User: A phenylalanine sits among lysines on a helix of the tail terminator, beside a loop rich in proline and glycine. What does a nanobody need to bind there?

Target: MSSTFTAGMAFKKALFEAIKAIMAEIADTENVLVAPGMPGSFQPDEIIAVTALEVQQDFATMGNLRTREETLTVTVVFSCLIGGDETQELPAQERAFELLGRVERHVRMVDTTLGGVVRQCLLTGVQTDGQTPEEYLQAGRGVDVTATFTAQNRVRG

Starting nanobody: QVQLVESGGGLVQAGGSLRLSCAASGFTGDILIMAWYRQAPGKEREWVAAIRAKNDYTRYADSVKGRFTISRDNAKNTVYLQMNSLKPEDTAVYYCNVNEEISVNYMGEYWGQGTQVTVSA

This is the structural model for those sequences.
């Protein structure tokens, strides 16, 4: 794929399209909403939001053939809301981790370069609050699971 | 400019029906979700129903399941809410809500001005 001063946007786009394809592969996940952000207002659903991009370049490689190493980080939020009371808290969290696991397995086992856009993409962080946000409580139980996918790339020229 | 225009509200007796419409225009991206919310006097706005533009997948609040049906015109950016078996507790201002994917980096969210639904005993 063509490269500019960074592969950051290409990485985010490739990961976004990969997640859409992964969710569409089977009936169990075909209705998961994959979007560039969380909807602005509360909507009980299964949502994967591909959000923030961070680009960091390392000048330490500059003196050798004008190359730069870059670390690209994309934040992906897995939000699954299940109707019911507090007994649904654990199942909702488990569903979010299940969806994350499908994406993680794909990038690790199937296409770690995302079609050659980056040299390597890996899950590098997972965070969750462990509680359903207050605005969701009337509709059910679910926590946001925030995942960090990090890619390495080399920029020349 | 994005515009959402609701219509179809009014006064109806308990047990009756109404059909709300929301015509959406002016989008630069792809519509993801069209939804209805409602707000009764002195209460917080609450979600009622949503439909996915891609495949017409629908979701409903428990309080309206079996009574309300959300749908959309396949060729138009118009969403409907068919409200049957109306109860006095359904009395509220009903708002149309749309979320669009503008780009890989941005979503837009838009609201209509609302349409009053009043259900009398």
């Amino acid at each position: 794929m063509s490269s500019t001063f960074t592969a950051g946007m290409a990485f985010k786009k490739a990961l976004f399209e990969a997640i859409k394809a992964i969710m569409a592969e089977i009936a169990d996940t075909e209705n998961v909403l994959v979007a560039p952000g969380m909807p602005g207002s509360f909507q009980p659903d299964e949502i994967i939001a591909v959000t923030a991009l961070e680009v960091q370049q390392d000048f330490a490689t500059m003196g050798n053939l004008r190359t730069r190493e870059e670390t690209l980080t994309v934040t992906v939020v897995f939000s699954c809301l299940i109707g019911g009371d507090e007994t649904q808290e654990l199942p909702a969290q488990e569903r979010a981790f299940e969806l994350l696991g499908r994406v993680e397995r794909h990038v690790r086992m199937v296409d770690t370069t995302l079609g050659g856009v980056v040299r390597q993409c890996l899950l590098t962080g997972v965070q969750t609050d462990g509680q359903t946000p207050e605005e969701y409580l009337q509709a059910g139980r679910g926590v946001d699971v925030t995942a960090t996918f990090t890619a390495q790339n080399r920029v020349r020229g | 400019q994005v515009q959402l225009v609701e219509s179809g509200g009014g006064l109806v007796q308990a047990g009756g029906s109404l059909r709300l419409s929301c015509a959406a225009s002016g989008f630069t991206g792809d519509i993801l979700i069209m939804a209805w919310y409602r707000q009764a006097p002195g209460k917080e706005r609450e979600w009622v129903a949503a439909i996915r533009a891609k495949n017409d997948y629908t979701r409903y609040a428990d309080s309206v399941k079996g009574r309300f049906t959300i749908s959309r015109d396949n060729a138009k950016n118009t969403v409907y809410l068919q409200m049957n078996s109306l109860k006095p507790e359904d009395t509220a201002v009903y708002y149309c809500n749309v979320n669009e994917e503008i780009s890989v980096n941005y979503m837009g969210e838009y609201w209509g001005q609302g349409t009053q639904v009043t259900v009398s005993a």

Reply: All structures and binding effects here are predicted, and none is measured. The nanobody's CDR3 loop meets that phenylalanine, target F16, and the target loop from P36 to S41. Its framework covers target S41 to P44, and CDR2 reaches target N31 and D45. Each trial makes replacements in the parent, the best design so far, and is compared with it.

User: What does L32F do in CDR1?

Reply: By the model, it makes binding far less likely. Leucine only grazes target A35 and P36, while phenylalanine rests against target L33 and A35. Elsewhere, contacts with target P39 and K20 disappear, suggesting that the larger ring shifts the fit.

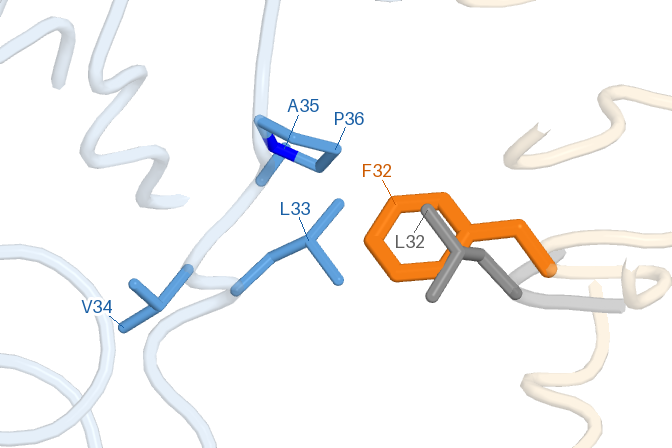
L32F near target L33, A35 and P36, with the old side chain gray, the new one orange and target residues blue. Here and below, any dashes link polar atoms that lie close in one sampled model; some don't hold up in repeat predictions, and the text doesn't count them.

User: And E109Q in CDR3?

Reply: This variant is much less likely to bind, the model predicts. Glutamate hydrogen-bonds to both the backbone and side chain of target S41. Glutamine bonds to the target G40 backbone instead, and binder W111 loses its packing against S41. A carboxylate, with two accepting oxygens, probably suits this loop better.

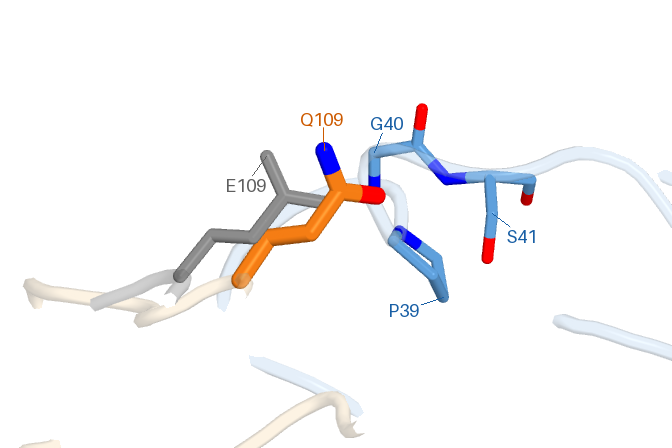
E109Q beside target P39, G40 and S41.

User: What about E101D?

Reply: Predicted chances of binding fall sharply. Glutamate lies against target F16 and P36 and forms a salt bridge with K20. Aspartate, one carbon shorter, keeps only P36. The charge is the same, so reach seems to matter.

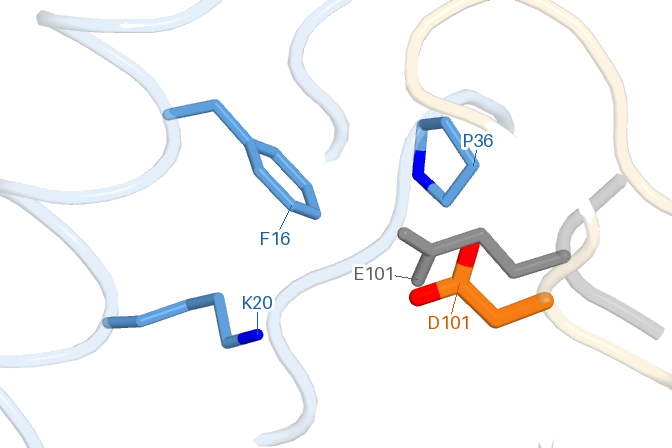
E101D with target F16, K20 and P36.

User: How does A50S+R52K+E109F fare?

Reply: The model finds it far less likely to bind. Binder position 50 still just brushes target Q43. Lysine keeps arginine's bonds to target N31 and D45 but loses target L33. Phenylalanine covers target G40 and S41 without glutamate's hydrogen bonds, and binder V104 leaves target K12. No single replacement can be blamed.

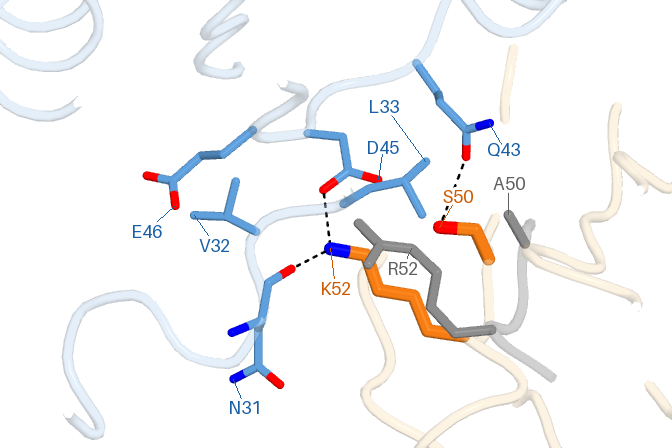
R52K and A50S near target N31, L33, Q43 and D45.

User: And Y57N+S103N+N105R?

Reply: Binding becomes much less likely in the model. In the parent, binder Y57 rests on target N31, binder S103 skims target P36, and binder N105 meets target M9 and K12. The variant has no reliable placement, so contacts cannot separate the causes.

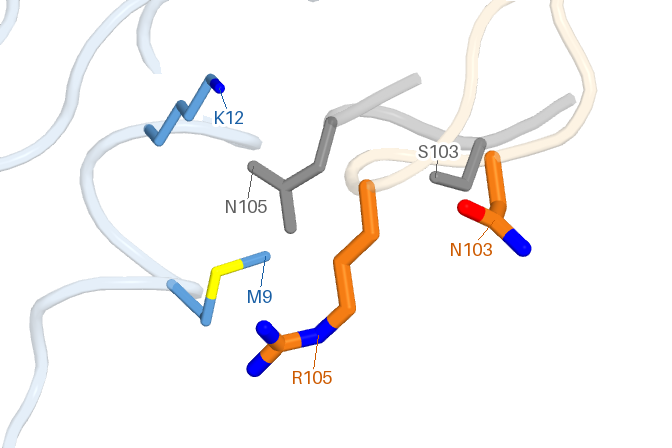
N105R and S103N, overlaid on the parent's pose, near target M9 and K12.

User: What happens with A50H?

Reply: It is less likely to bind, by the model. Alanine hardly reaches target Q43, whereas histidine packs against and hydrogen-bonds to both Q43 and D45. These added contacts do not explain the decline, though burying a bulky polar ring may carry a cost.

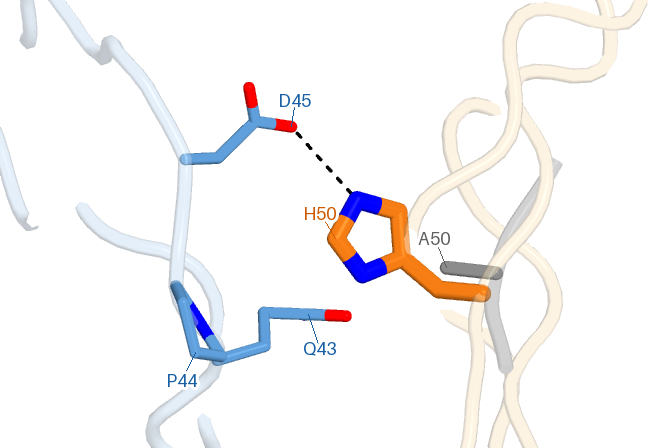
A50H beside target Q43, P44 and D45.

User: And Y57R?

Reply: The modelled likelihood of binding drops steeply. Tyrosine lies against target N31, while the arginine variant cannot be placed with confidence. A flat ring may support this edge better than a flexible, charged chain. The starting design is still the parent.

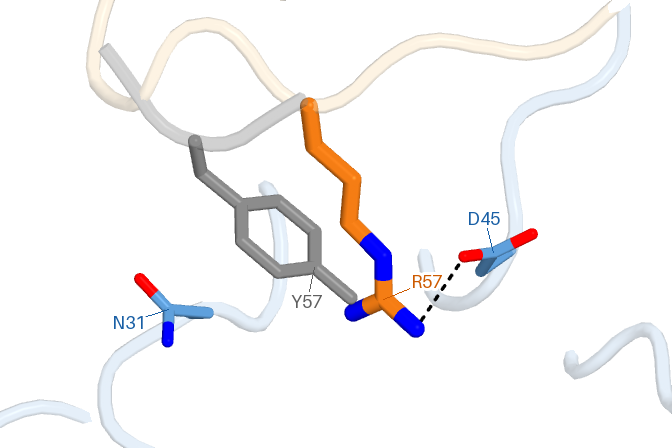
Y57R with target N31 and D45.

User: What does N105D do?

Reply: It is more likely to bind, by the model, and becomes the parent. Packing against target M9 remains, and the hydrogen bond to target K12 becomes a salt bridge. That pairing may give aspartate an edge over asparagine without being essential. The gain comes even though binder E101 loses its bridge to target K20.

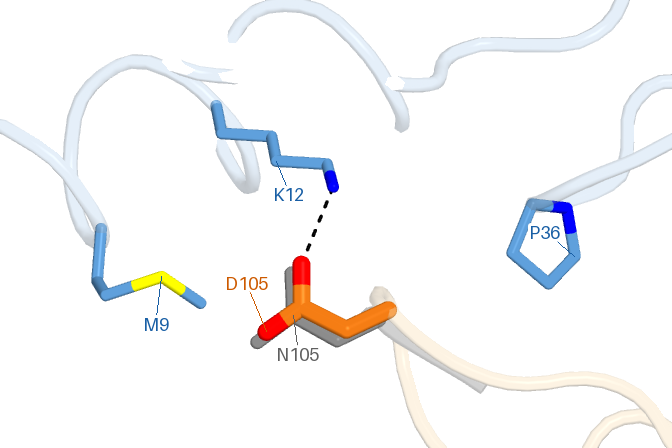
N105D near target M9, K12 and P36.

User: How about R52V+D105L+E109H?

Reply: The model makes binding far less likely and gives no dependable structure. These replacements remove the side chains bridging to target D45 and K12, plus the glutamate bonded to target S41. Losing several polar anchors is a plausible cause, but their shares are unknown.

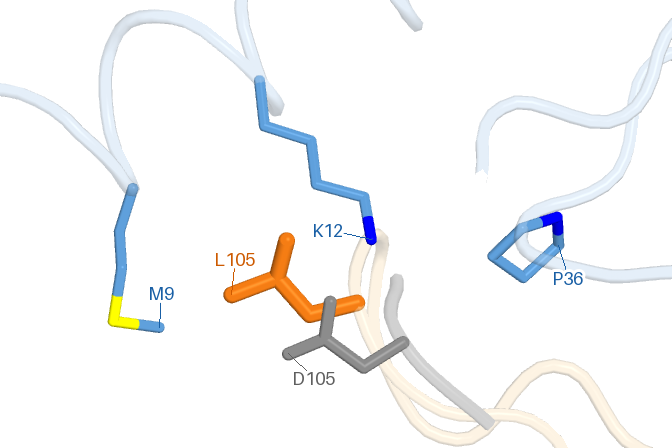
D105L near target M9, K12 and P36.

User: And I33L+V104F+M107L?

Reply: Binding is predicted to be more likely, so all three carry forward. Binder F104 keeps valine's contacts with target K12 and F16 and adds M9 and K13. Binder L107 keeps methionine's contacts with target P36 and G37 and adds P39. Binder position 33 draws back from target L33, P39 and Q43, and binder Y37 and N99 lose hydrogen bonds to the target backbone. Broader nonpolar packing may outweigh those losses, though no replacement is isolated.

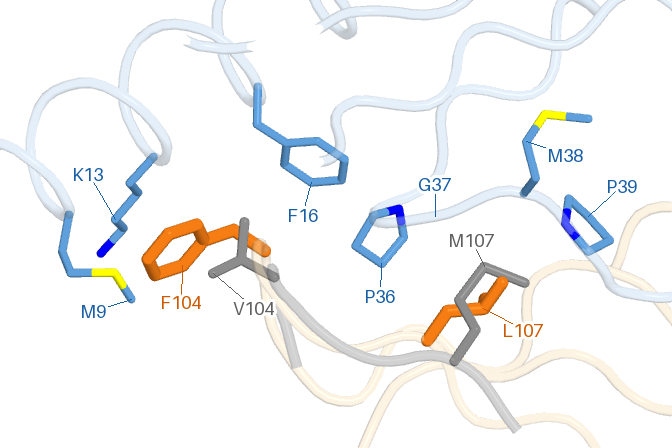
V104F and M107L among target M9, K13, F16, P36, G37 and P39.

User: What comes of E109R?

Reply: A design much less likely to bind, by the model, with no trustworthy pose. The parent's glutamate hydrogen-bonds to target G40 and S41. Arginine is longer, positive and a donor, so it probably cannot take over that accepting role.

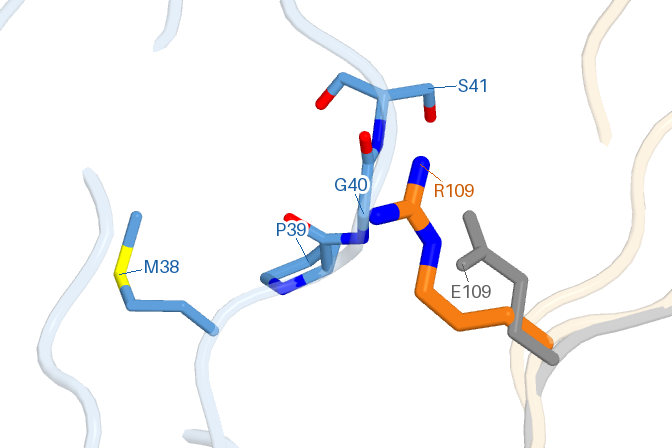
E109R, overlaid on the parent's pose, beside target P39, G40 and S41.

User: And S103E?

Reply: This is far less likely to bind, according to the model. Serine grazes target P36, and glutamate finds no steady partner. Farther away, binder R59 loses contacts with target Q43 and D45. The local contacts do not explain so large a drop.

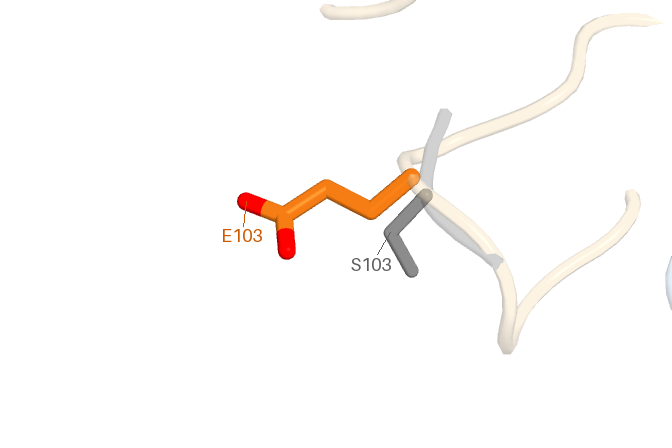
S103E, with no target residue close enough to draw.

User: What about N99L?

Reply: The model rates it more likely to bind, and it becomes the parent. Both side chains lie against target P39, but asparagine has already lost its hydrogen bond to target G40. Leucine plausibly suits the nonpolar proline ring better than an unpaired amide does. Binder Y37 also regains its bond to the target F42 backbone, while binder R52 slips off target L33.

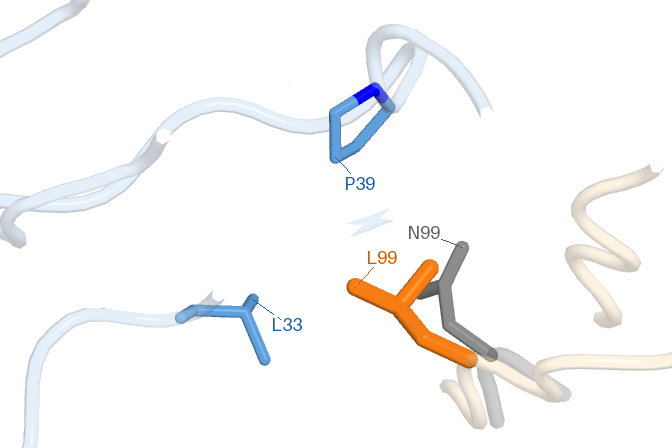
N99L with target L33 and P39.

User: How does the binder fare with L33T+L107D+E109H?

Reply: Its computed chances of binding fall greatly, and its placement is uncertain. Binder L33 has little contact to lose, but L107 covers target P36, G37 and P39, and binder E109 bonds to target G40 and S41. Charge against prolines and the missing glutamate could both contribute.

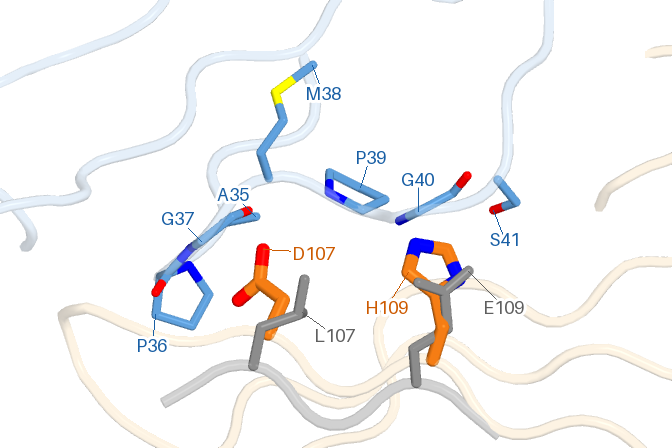
L107D and E109H, overlaid on the parent's pose, along target A35 to S41.

User: And L32D?

Reply: Binding is far less likely, by the model, and no convincing pose emerges. In this parent, leucine nestles against target L33 and A35. That nonpolar patch probably cannot compensate a carboxylate for shedding water.

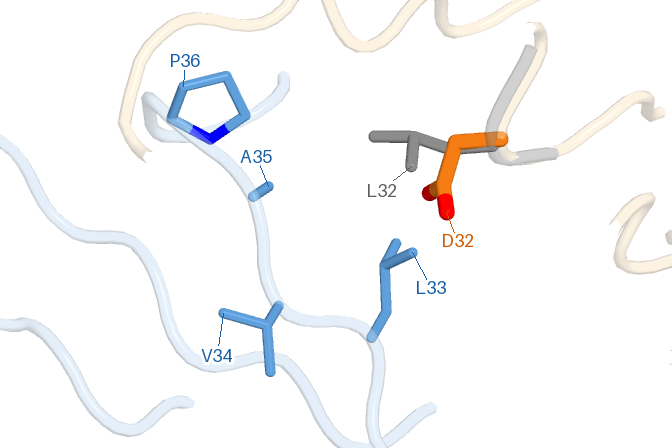
L32D, overlaid on the parent's pose, near target L33, A35 and P36.

User: What does D105I do?

Reply: It leaves the design about as likely to bind, by the model, so the parent stays. Aspartate packs against target M9 and K12 and bridges to the lysine, while isoleucine only brushes them and P36. The bridge therefore seems dispensable in this parent. New packing by binder R52 on target L33 and binder L107 on target M38 may compensate.

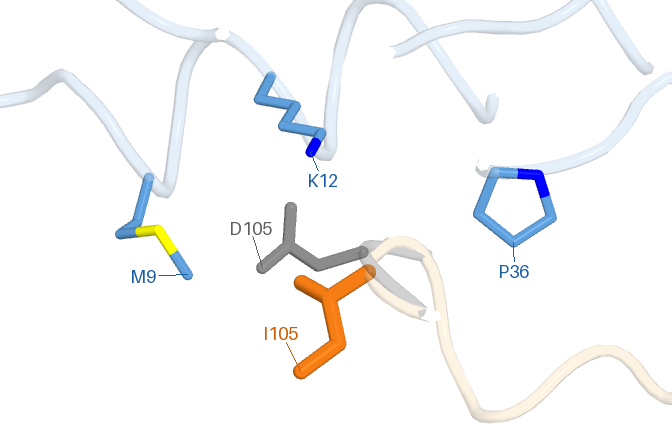
D105I near target M9, K12 and P36.

User: And E101N+F104H+Y106D?

Reply: The model finds binding much less likely and cannot settle on a pose. In the parent, binder E101 meets target F16 and P36 and again bridges to K20, binder F104 spreads over the helix, and binder Y106 skims target P36. Weaker helix contacts are a reasonable guess, but the effects cannot be separated.

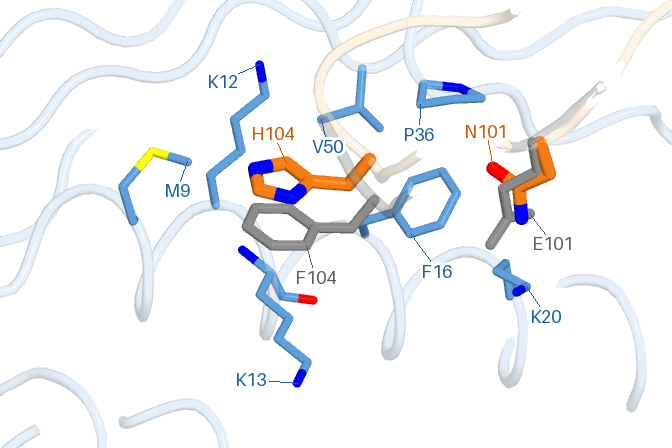
F104H and E101N, overlaid on the parent's pose, near target M9, K12, K13, F16 and K20.

User: What about R52Y?

Reply: It is predicted to be less likely to bind. Arginine bonds to the target N31 backbone and forms a salt bridge with D45. Tyrosine gains packing against target L33, but loses N31 and offers D45 only a hydrogen bond, apparently a poor exchange.

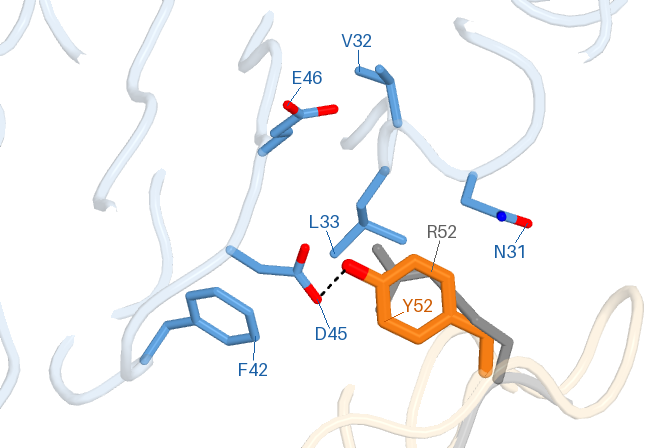
R52Y among target N31, L33 and D45.

User: Which design is best overall?

Reply: The one carrying I33L+N99L+V104F+N105D+M107L. By the model, it is far more likely to bind than the starting nanobody, and its interface is confidently predicted.

Final nanobody: QVQLVESGGGLVQAGGSLRLSCAASGFTGDILLMAWYRQAPGKEREWVAAIRAKNDYTRYADSVKGRFTISRDNAKNTVYLQMNSLKPEDTAVYYCNVLEEISFDYLGEYWGQGTQVTVSA

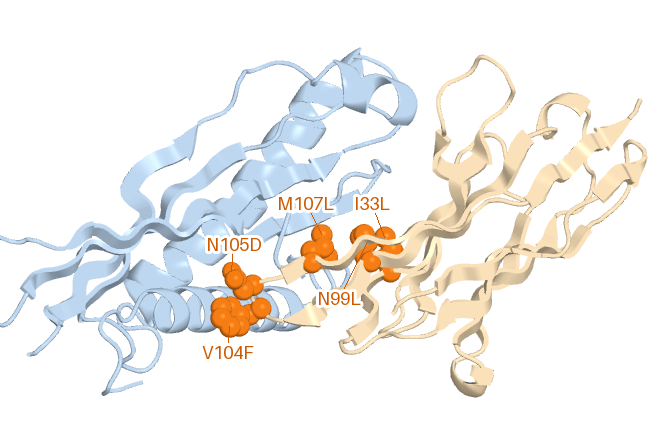
The final complex, with the target pale blue, the binder pale orange and side chains that differ from the start as orange spheres.

User: What does this target want from a binder?

Reply: The predictions favor nonpolar packing bordered by well-placed polar groups. Leucines suit binder positions 99 and 107, against the target's proline loop, and position 32, against target L33 and A35. Binder F104 covers the helix around target F16, although it and L107 are supported only as part of a combined replacement.

They also favor glutamate at binder 109 for target G40 and S41, glutamate at binder 101 to reach target F16 and K20, and arginine at binder 52 for target N31 and D45, with binder Y57 alongside. Framework Y37, W47 and W111 cover target S41 to P44, but are never varied. Binder 105 is more tolerant: aspartate is favored over asparagine, yet isoleucine does about as well as aspartate.

In the binder, the predictions argue against shortening E101, neutralizing or reversing E109, and placing phenylalanine or aspartate at 32, histidine at 50, tyrosine at 52, arginine at 57 or glutamate at 103. Added contacts alone do not make predicted binding more likely.